# Side-chain edits in a minibinder against a bacterial MIP18 family-like domain

Target, a bacterial MIP18 family-like domain-containing protein: MPPARPKKEEIEMTTTLITKEQIMDALKPIQDPELSIGIVDLGLIYDAKFDESTKKIIVEMTLTSPGCPVGPQLMAAVHTKAAGIPGVSDAEVKLVWTPKWDPKIMASEEAKDQLGIF

Starting binder, 93 residues: SLKERLRAALRVMRGQVKIGEQMKGDPIRPKSIISLIRSILKYMLEVYGEESPEIRKALEELIEDIEKVKPDEKYAEALMRILDRLERAIEAQ

Modelled complex:
Amino acid sequence: MPPARPKKEEIEMTTTLITKEQIMDALKPIQDPELSIGIVDLGLIYDAKFDESTKKIIVEMTLTSPGCPVGPQLMAAVHTKAAGIPGVSDAEVKLVWTPKWDPKIMASEEAKDQLGIF
Amino acid sequence: SLKERLRAALRVMRGQVKIGEQMKGDPIRPKSIISLIRSILKYMLEVYGEESPEIRKALEELIEDIEKVKPDEKYAEALMRILDRLERAIEAQ
Repeated sequence: MPPARPKKEEIEMTTTLITKEQIMDALKPIQDPELSIGIVDLGLIYDAKFDESTKKIIVEMTLTSPGCPVGPQLMAAVHTKAAGIPGVSDAEVKLVWTPKWDPKIMASEEAKDQLGIF
Repeated sequence: SLKERLRAALRVMRGQVKIGEQMKGDPIRPKSIISLIRSILKYMLEVYGEESPEIRKALEELIEDIEKVKPDEKYAEALMRILDRLERAIEAQ
């Protein structure tokens, strides 16, 4: 069984493999309510992992600033989208401050245009 | 104000517990909701804890207590008791 391929070697493996890309796609509709820009496009999602053994997603995210008043709102939205992916048994959203969010480095080109960053 | 920002976070957490209750029969939701509430409490401690010693102390106690909540059929009641305690601390501000 070639280990480099998506797994069909187990019984039902294709339905249980959740990639970082699939998690990020699920999070794309979530917008920062003050900026009206997607949080994925803003670069606020630092990491998203699915553990196949536990069926748990862990999302590490940040905010545009520590004083952002919509933090709990965004955390709940991220949690709901991640926990709603078929095959997920648990989701955890971790708020992290390191590295500090820097939209010049972390935001997509579309988000930079909307923010007026060149 | 501090009190209004704390109330806003509390409303989010109560809403999530209610959503979890509406999905009865799904065993993954208790664990996820407990984890979300814990994360929001930790966020509140980090962001608001220096503004009020009373809120800081309440959040520290509640974060310790949420670690004891089991993902069983009574989890929502346990979470609501935690949130009720938080509300009392907020309203005493």

The site centered on a target helix bearing Pro72, Met75, Ala76 and His79. Beside it lay a strand including Asp90 to Val93, a loop including Pro66 to Pro69, and Trp97. The binder met this surface with its first two helices, chiefly the second. All structures and outcomes were computed, not measured in the laboratory. Each step edited the best design so far, called the parent.

## Step 1: lysine 31 to arginine and valine 47 to phenylalanine

This pair of edits was predicted to improve on the starting design. Arg31 lay against the target's Asp90, as lysine had. Val47 had only grazed the target's Pro66 and Trp97, whereas the longer Phe47 packed against both and against Gly67. Elsewhere, the binder's Gln16 gained a hydrogen bond to Thr80 and its Tyr43 reached Gly67, while its Glu46 lost a hydrogen bond to Trp97. The aromatic ring plausibly helped, although neither edit was tested alone. Both were carried forward.

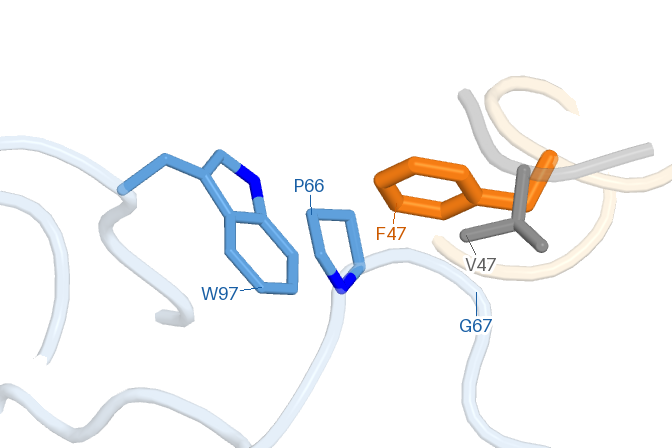
Valine 47 to phenylalanine beside Pro66, Gly67 and Trp97, with the old side chain gray, the new one orange and target residues blue. Dashes in these pictures mark polar contacts in a single prediction; only those that persist from model to model count as bonds in the text.

## Step 2: glutamine 16 to glutamate and serine 32 to aspartate

The variant lost heavily on predicted affinity, and the parent was kept. In the parent, Gln16 touched the target's Ala76 and hydrogen-bonded to Thr80, while Ser32 hydrogen-bonded to His79. No reliable complex emerged with the two acids. Negative charge near the target's Asp90 may have been unfavorable, but the edits could not be separated.

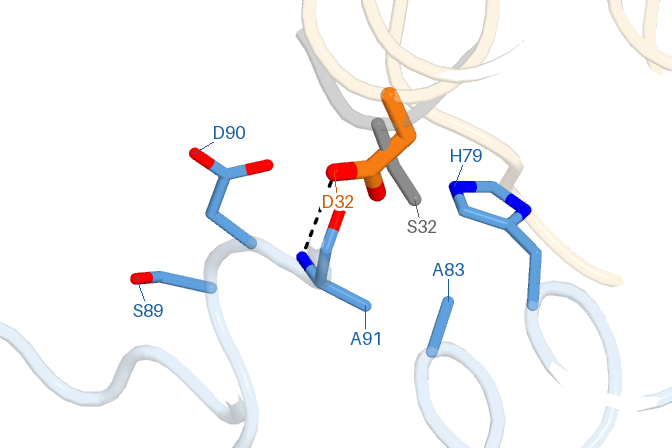
Serine 32 to aspartate near the target's His79, Asp90 and Ala91.

## Step 3: serine 32 to phenylalanine and phenylalanine 47 to valine

These edits were computed to be strongly destabilizing for binding and were discarded. Phe32 kept the backbone hydrogen bond to the target's His79 and spread over Ala83, Val88, Ser89 and Asp90, but lacked serine's other bond to His79. Val47 held only Pro66, giving up Gly67 and Trp97, and the neighboring contact changes of step 1 were reversed. Broader packing at position 32 did not appear to offset these losses.

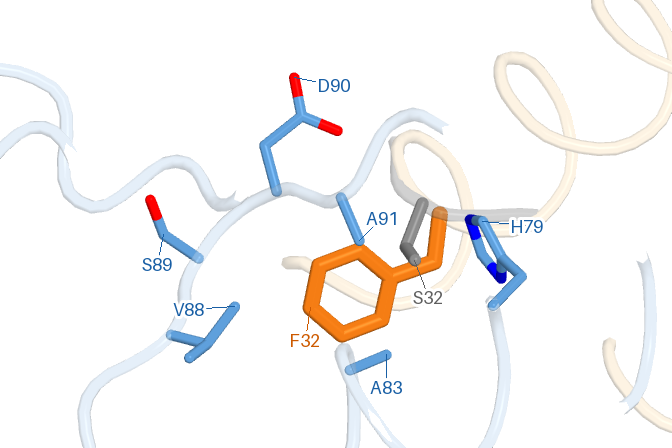
Serine 32 to phenylalanine among the target's His79, Ala83, Val88, Ser89 and Asp90.

## Step 4: serine 32 to leucine and phenylalanine 47 to tryptophan

This variant was predicted to underperform the parent by a wide margin and was dropped. Its placement on the target was uncertain. Leucine removed the hydroxyl beside the target's His79, and tryptophan enlarged a ring already fitted against Pro66, Gly67 and Trp97. Either could have crowded the interface.

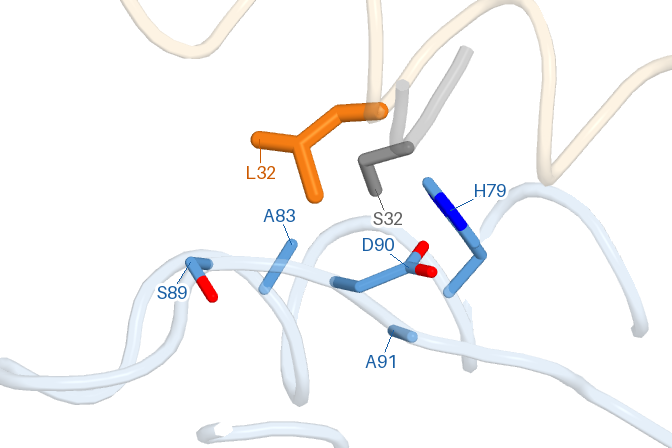
Serine 32 to leucine beside the target's His79, Asp90 and Ala91.

## Step 5: leucine 36 to asparagine

Predicted affinity fell sharply, and leucine was retained. Leu36 had rested on Met75, Ala76 and His79 of the target helix, whereas the asparagine variant found no convincing binding mode. An amide is costly to bury without hydrogen-bond partners, which suggested that this patch needed a nonpolar side chain.

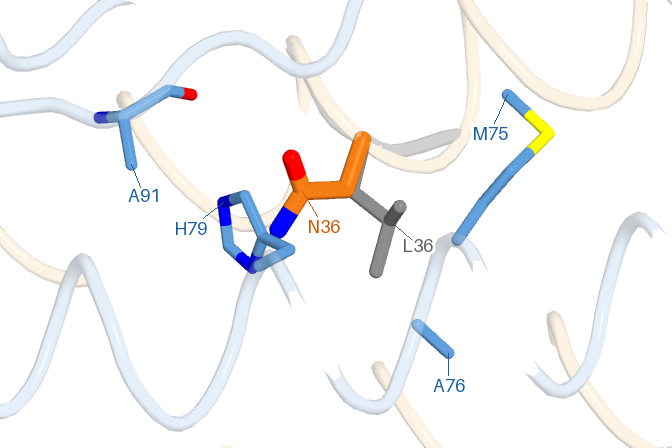
Leucine 36 to asparagine, laid onto the parent's pose, near the target's Met75, Ala76 and His79.

## Step 6: glutamate 46 to arginine and tyrosine 48 to lysine

Looser binding was predicted, and neither edit was kept. Arg46 packed on the target's Trp97, which glutamate had only brushed. Lys48, however, made no lasting contact, where tyrosine had lightly touched Gly67, Cys68 and Pro69. The binder's Phe47 also lost Pro66 and Gly67, and its Tyr43 lost Gly67. Disturbing these aromatic neighbors probably outweighed the new contact.

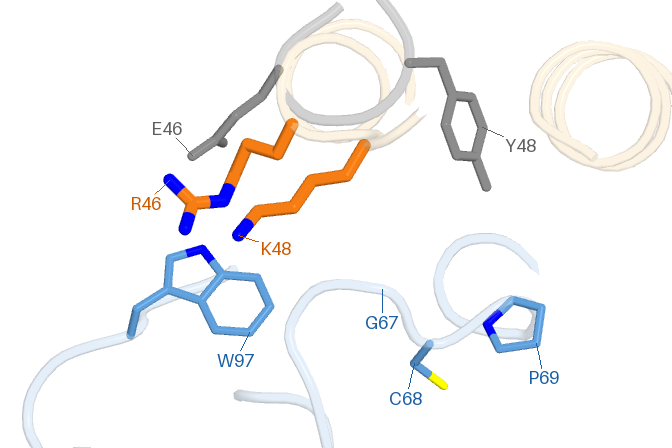
Glutamate 46 to arginine and tyrosine 48 to lysine, with the target's Gly67, Cys68, Pro69 and Trp97.

## Step 7: arginine 31 to isoleucine and tyrosine 43 to leucine

The modelled interface was much poorer than the parent's, and the pair was rejected. Ile31 scarcely reached the target's Asp90 and offered it no complementary charge. Leu43 still met Pro72, Met75 and Leu95, but lost tyrosine's packing on Leu63 and Gly67 and its hydrogen bond to the Cys68 backbone. The binder's Ile40 also lost Met75. Both edited positions gave up contacts, so the cost could not be assigned to one.

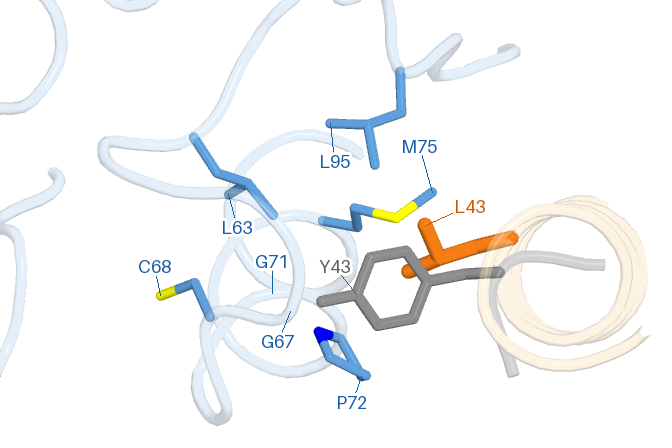
Tyrosine 43 to leucine among the target's Leu63, Gly67, Cys68, Pro72, Met75 and Leu95.

## Step 8: isoleucine 28 to histidine and isoleucine 40 to phenylalanine

The parent won comfortably on predicted affinity and stayed in place. His28 lay against the target's Ser89 as isoleucine had, but Phe40, despite its size, made only glancing contact with Pro72 and Met75. The binder gained contacts from Met13 to Pro72, Ser35 to Asp90 and Ser39 to the Val93 backbone, while its Tyr43 lost Leu63 and Gly67. The ring at position 40 may have fitted poorly and unsettled the tyrosine one helical turn away.

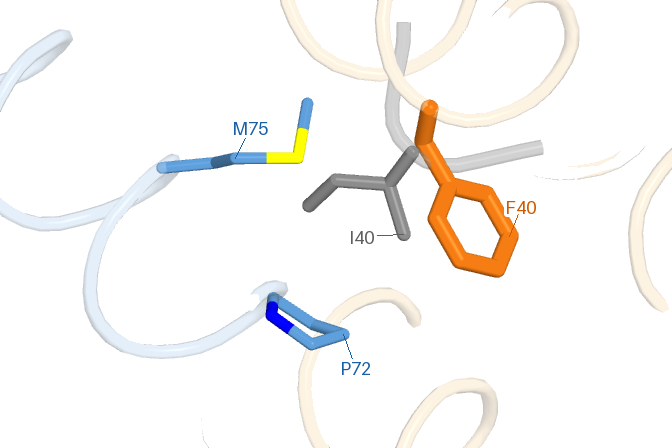
Isoleucine 40 to phenylalanine beside the target's Pro72 and Met75.

## Step 9: tyrosine 43 to lysine

The edit was predicted to destabilize binding severely and was not adopted. Tyr43 had occupied a largely nonpolar pocket of the target, including Leu63, Pro72, Met75 and Leu95, and bonded to the Cys68 backbone. With lysine, no dependable complex was obtained. A flexible, charged chain was presumably a poor substitute for a flat ring that both packed and hydrogen-bonded.

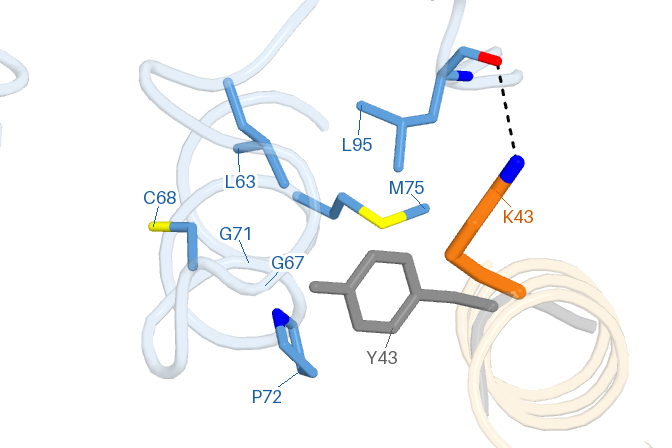
Tyrosine 43 to lysine near the target's Leu63, Cys68, Pro72, Met75 and Leu95.

## Step 10: leucine 36 to isoleucine

This variant outperformed the parent in the prediction and replaced it. Ile36 kept leucine's contacts with the target's Met75, Ala76 and His79 and added Val93 on the adjacent strand. The binder's Gln16 also gained a hydrogen bond to His79. Moving the branch closer to the backbone apparently improved the fit while preserving the nonpolar character that asparagine had lacked.

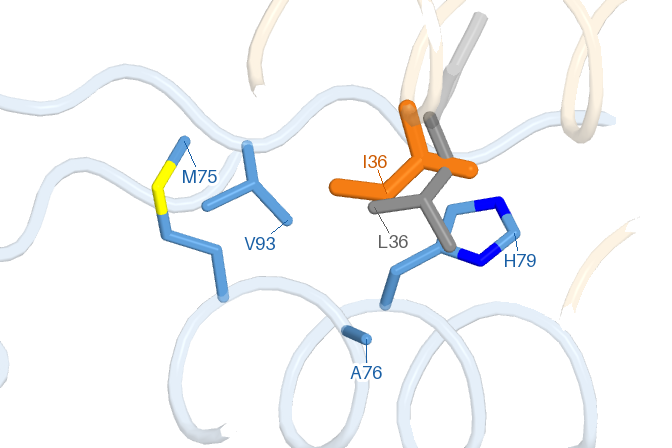
Leucine 36 to isoleucine against the target's Met75, Ala76, His79 and Val93.

## Step 11: serine 32 to tryptophan

Computed affinity dropped steeply, and serine was kept. In the new parent, Ser32 hydrogen-bonded to the target's His79 and Ala91 backbone and touched Asp90. Trp32 packed on His79, Ala83, Ser89 and Asp90, but traded those bonds for one to the Ser89 backbone. The binder shifted, its Arg5 leaving Pro69 and its Gln16 leaving Ala76 and His79. The indole seemed too large to fit without displacing the first helix.

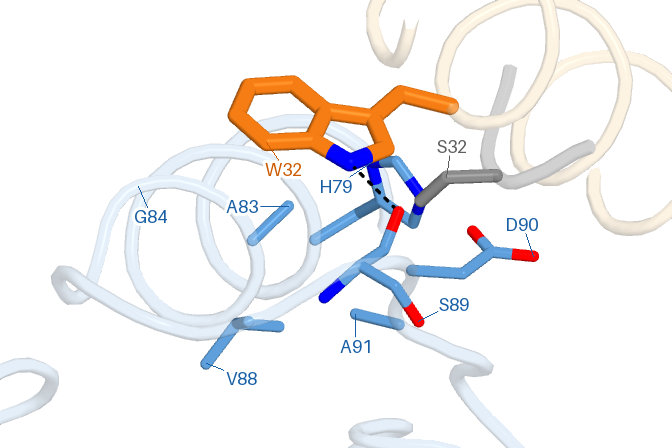
Serine 32 to tryptophan near the target's His79, Ala83, Ser89, Asp90 and Ala91.

## Step 12: arginine 31 to tryptophan and tyrosine 43 to glutamine

Much looser binding was predicted, and the parent stood. The variant could not be placed with confidence. Tryptophan removed the positive charge beside the target's Asp90, and glutamine removed the ring that had spanned Leu63, Gly67, Gly71, Pro72, Met75 and Leu95. The result agreed with a need for tyrosine at position 43, without isolating it.

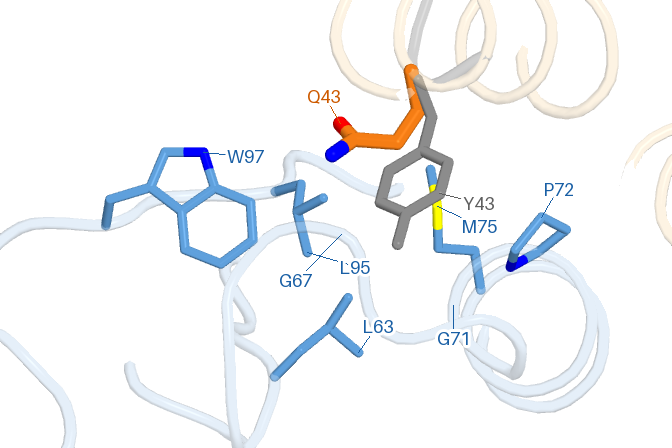
Tyrosine 43 to glutamine, laid onto the parent's pose, near the target's Leu63, Pro72, Met75 and Leu95.

## Step 13: serine 32 to tyrosine

The predicted interface was far inferior to the parent's, and the edit was set aside. No credible binding mode was found. Tyrosine retained a hydroxyl but held it much farther from the backbone, probably too far to reproduce serine's bonds to the target's His79 and Ala91.

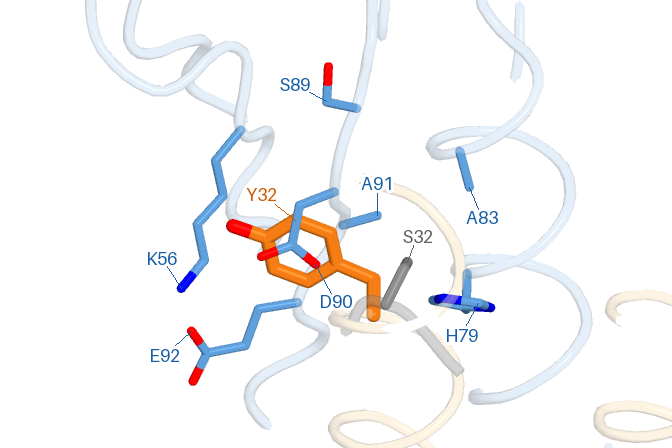
Serine 32 to tyrosine, laid onto the parent's pose, near the target's His79, Asp90 and Ala91.

## Step 14: phenylalanine 47 to methionine

The variant lost badly on modelled affinity, so phenylalanine remained. Met47 touched the target's Pro66 and Trp97 but not Gly67. Farther away, the binder's Arg5 lost Pro69, and its Gln16 lost the hydrogen bonds to His79 and Thr80. This single edit supported a role for the phenyl ring, whose rigid face may have steadied the binder against the loop.

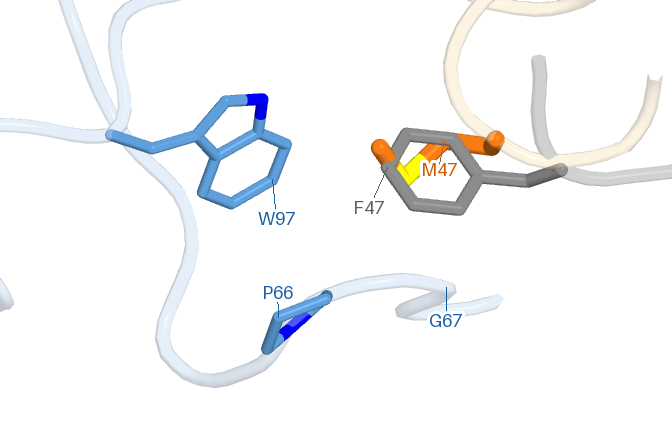
Phenylalanine 47 to methionine beside the target's Pro66, Gly67 and Trp97.

## Step 15: serine 32 to leucine and serine 39 to lysine

Together these edits were predicted to be highly destabilizing for binding, and both were discarded. No trustworthy complex resulted. Leucine again removed the hydroxyl near the target's His79 and Ala91, while lysine put a long, charged chain where Ser39 had just skimmed Met75 and Val93. Either position may have lacked room.

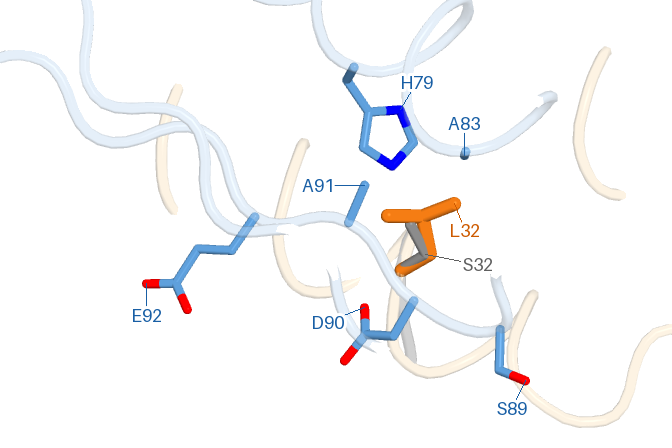
Serine 32 to leucine, laid onto the parent's pose, near the target's His79, Asp90 and Ala91.

## Step 16: serine 32 to tyrosine and isoleucine 36 to valine

The pair fell far short of the parent in the prediction and was not carried forward. The binder adopted a different pose, in which Tyr32 covered the target's Pro72, Met75, Ala76, His79 and Val93 and hydrogen-bonded to His79 and the Val93 backbone. Val36 touched only Pro72. Tyrosine had thus taken over the patch held by Ile36, apparently at the expense of the original alignment.

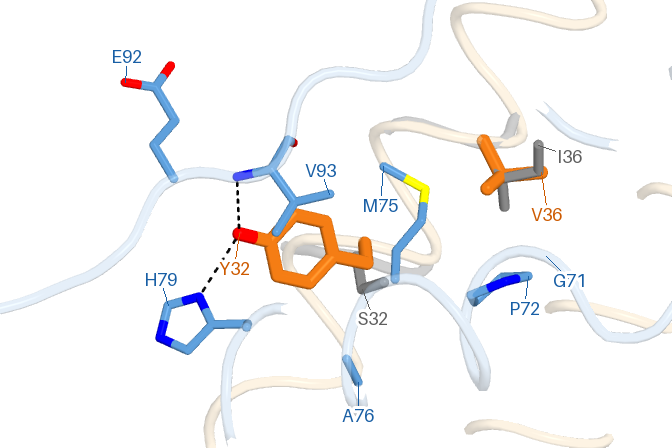
Serine 32 to tyrosine and isoleucine 36 to valine, with the parent laid onto the new pose, near the target's Pro72, Met75, His79 and Val93.

## Step 17: serine 32 to lysine

Expected affinity declined markedly, and the edit was rejected. The variant had no well-defined position on the target. Although lysine could in principle pair with the target's Asp90, it was probably too long for the space where serine bridged His79 and Ala91.

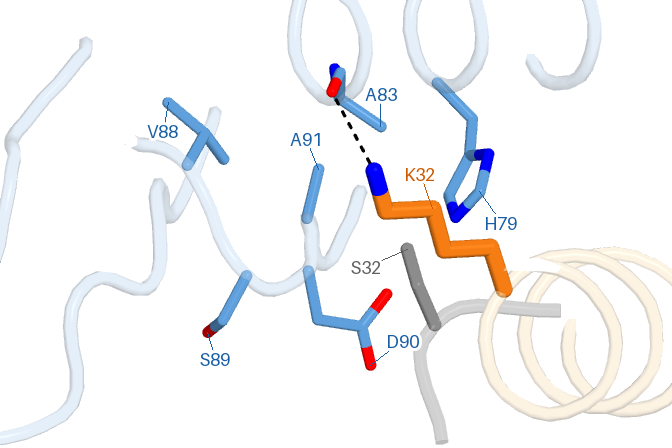
Serine 32 to lysine near the target's His79, Asp90 and Ala91.

## The resulting design

The best design came from step 10 and carried Arg31, Ile36 and Phe47. Its interface was modelled with confidence, and it was predicted to bind far better than the start.

Final binder: SLKERLRAALRVMRGQVKIGEQMKGDPIRPRSIISIIRSILKYMLEFYGEESPEIRKALEELIEDIEKVKPDEKYAEALMRILDRLERAIEAQ

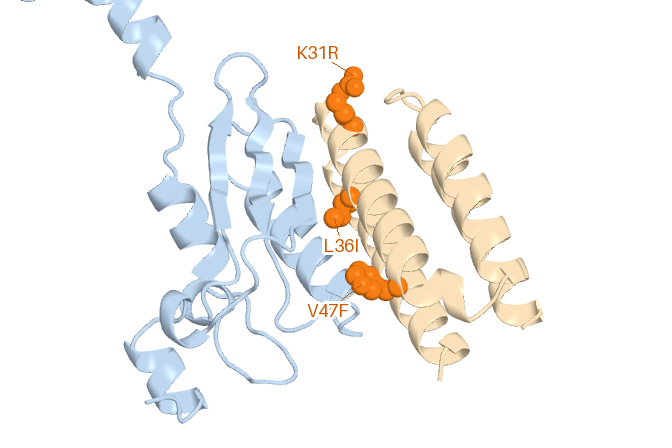
The whole final complex, with the target pale blue, the binder pale orange and side chains that differ from the start as orange spheres.

## What the target wanted from a binder

The predictions favored four positions along the binder's second helix. Position 32 called for a small hydrogen-bonding serine between the target's His79 and Ala91, and every variant with a larger residue there fared far worse. Position 36 needed a branched nonpolar side chain over Met75, Ala76 and Val93, with isoleucine preferred to leucine. Position 43 favored tyrosine, which filled the pocket around Leu63, Pro72 and Leu95 and bonded to the Cys68 backbone. Position 47 favored phenylalanine against Pro66, Gly67 and Trp97.

The binder's Gln16 near His79 and Thr80, Arg31 beside Asp90 and Ile40 on Pro72 supported this core, although they were edited only in pairs. The predictions argued against bulk or charge at position 32, an amide at 36, lysine at 43 and loss of the ring at 47. They also disfavored variants that gained local contacts while shifting the binder or pulling Tyr43 and Phe47 away from the target's loop.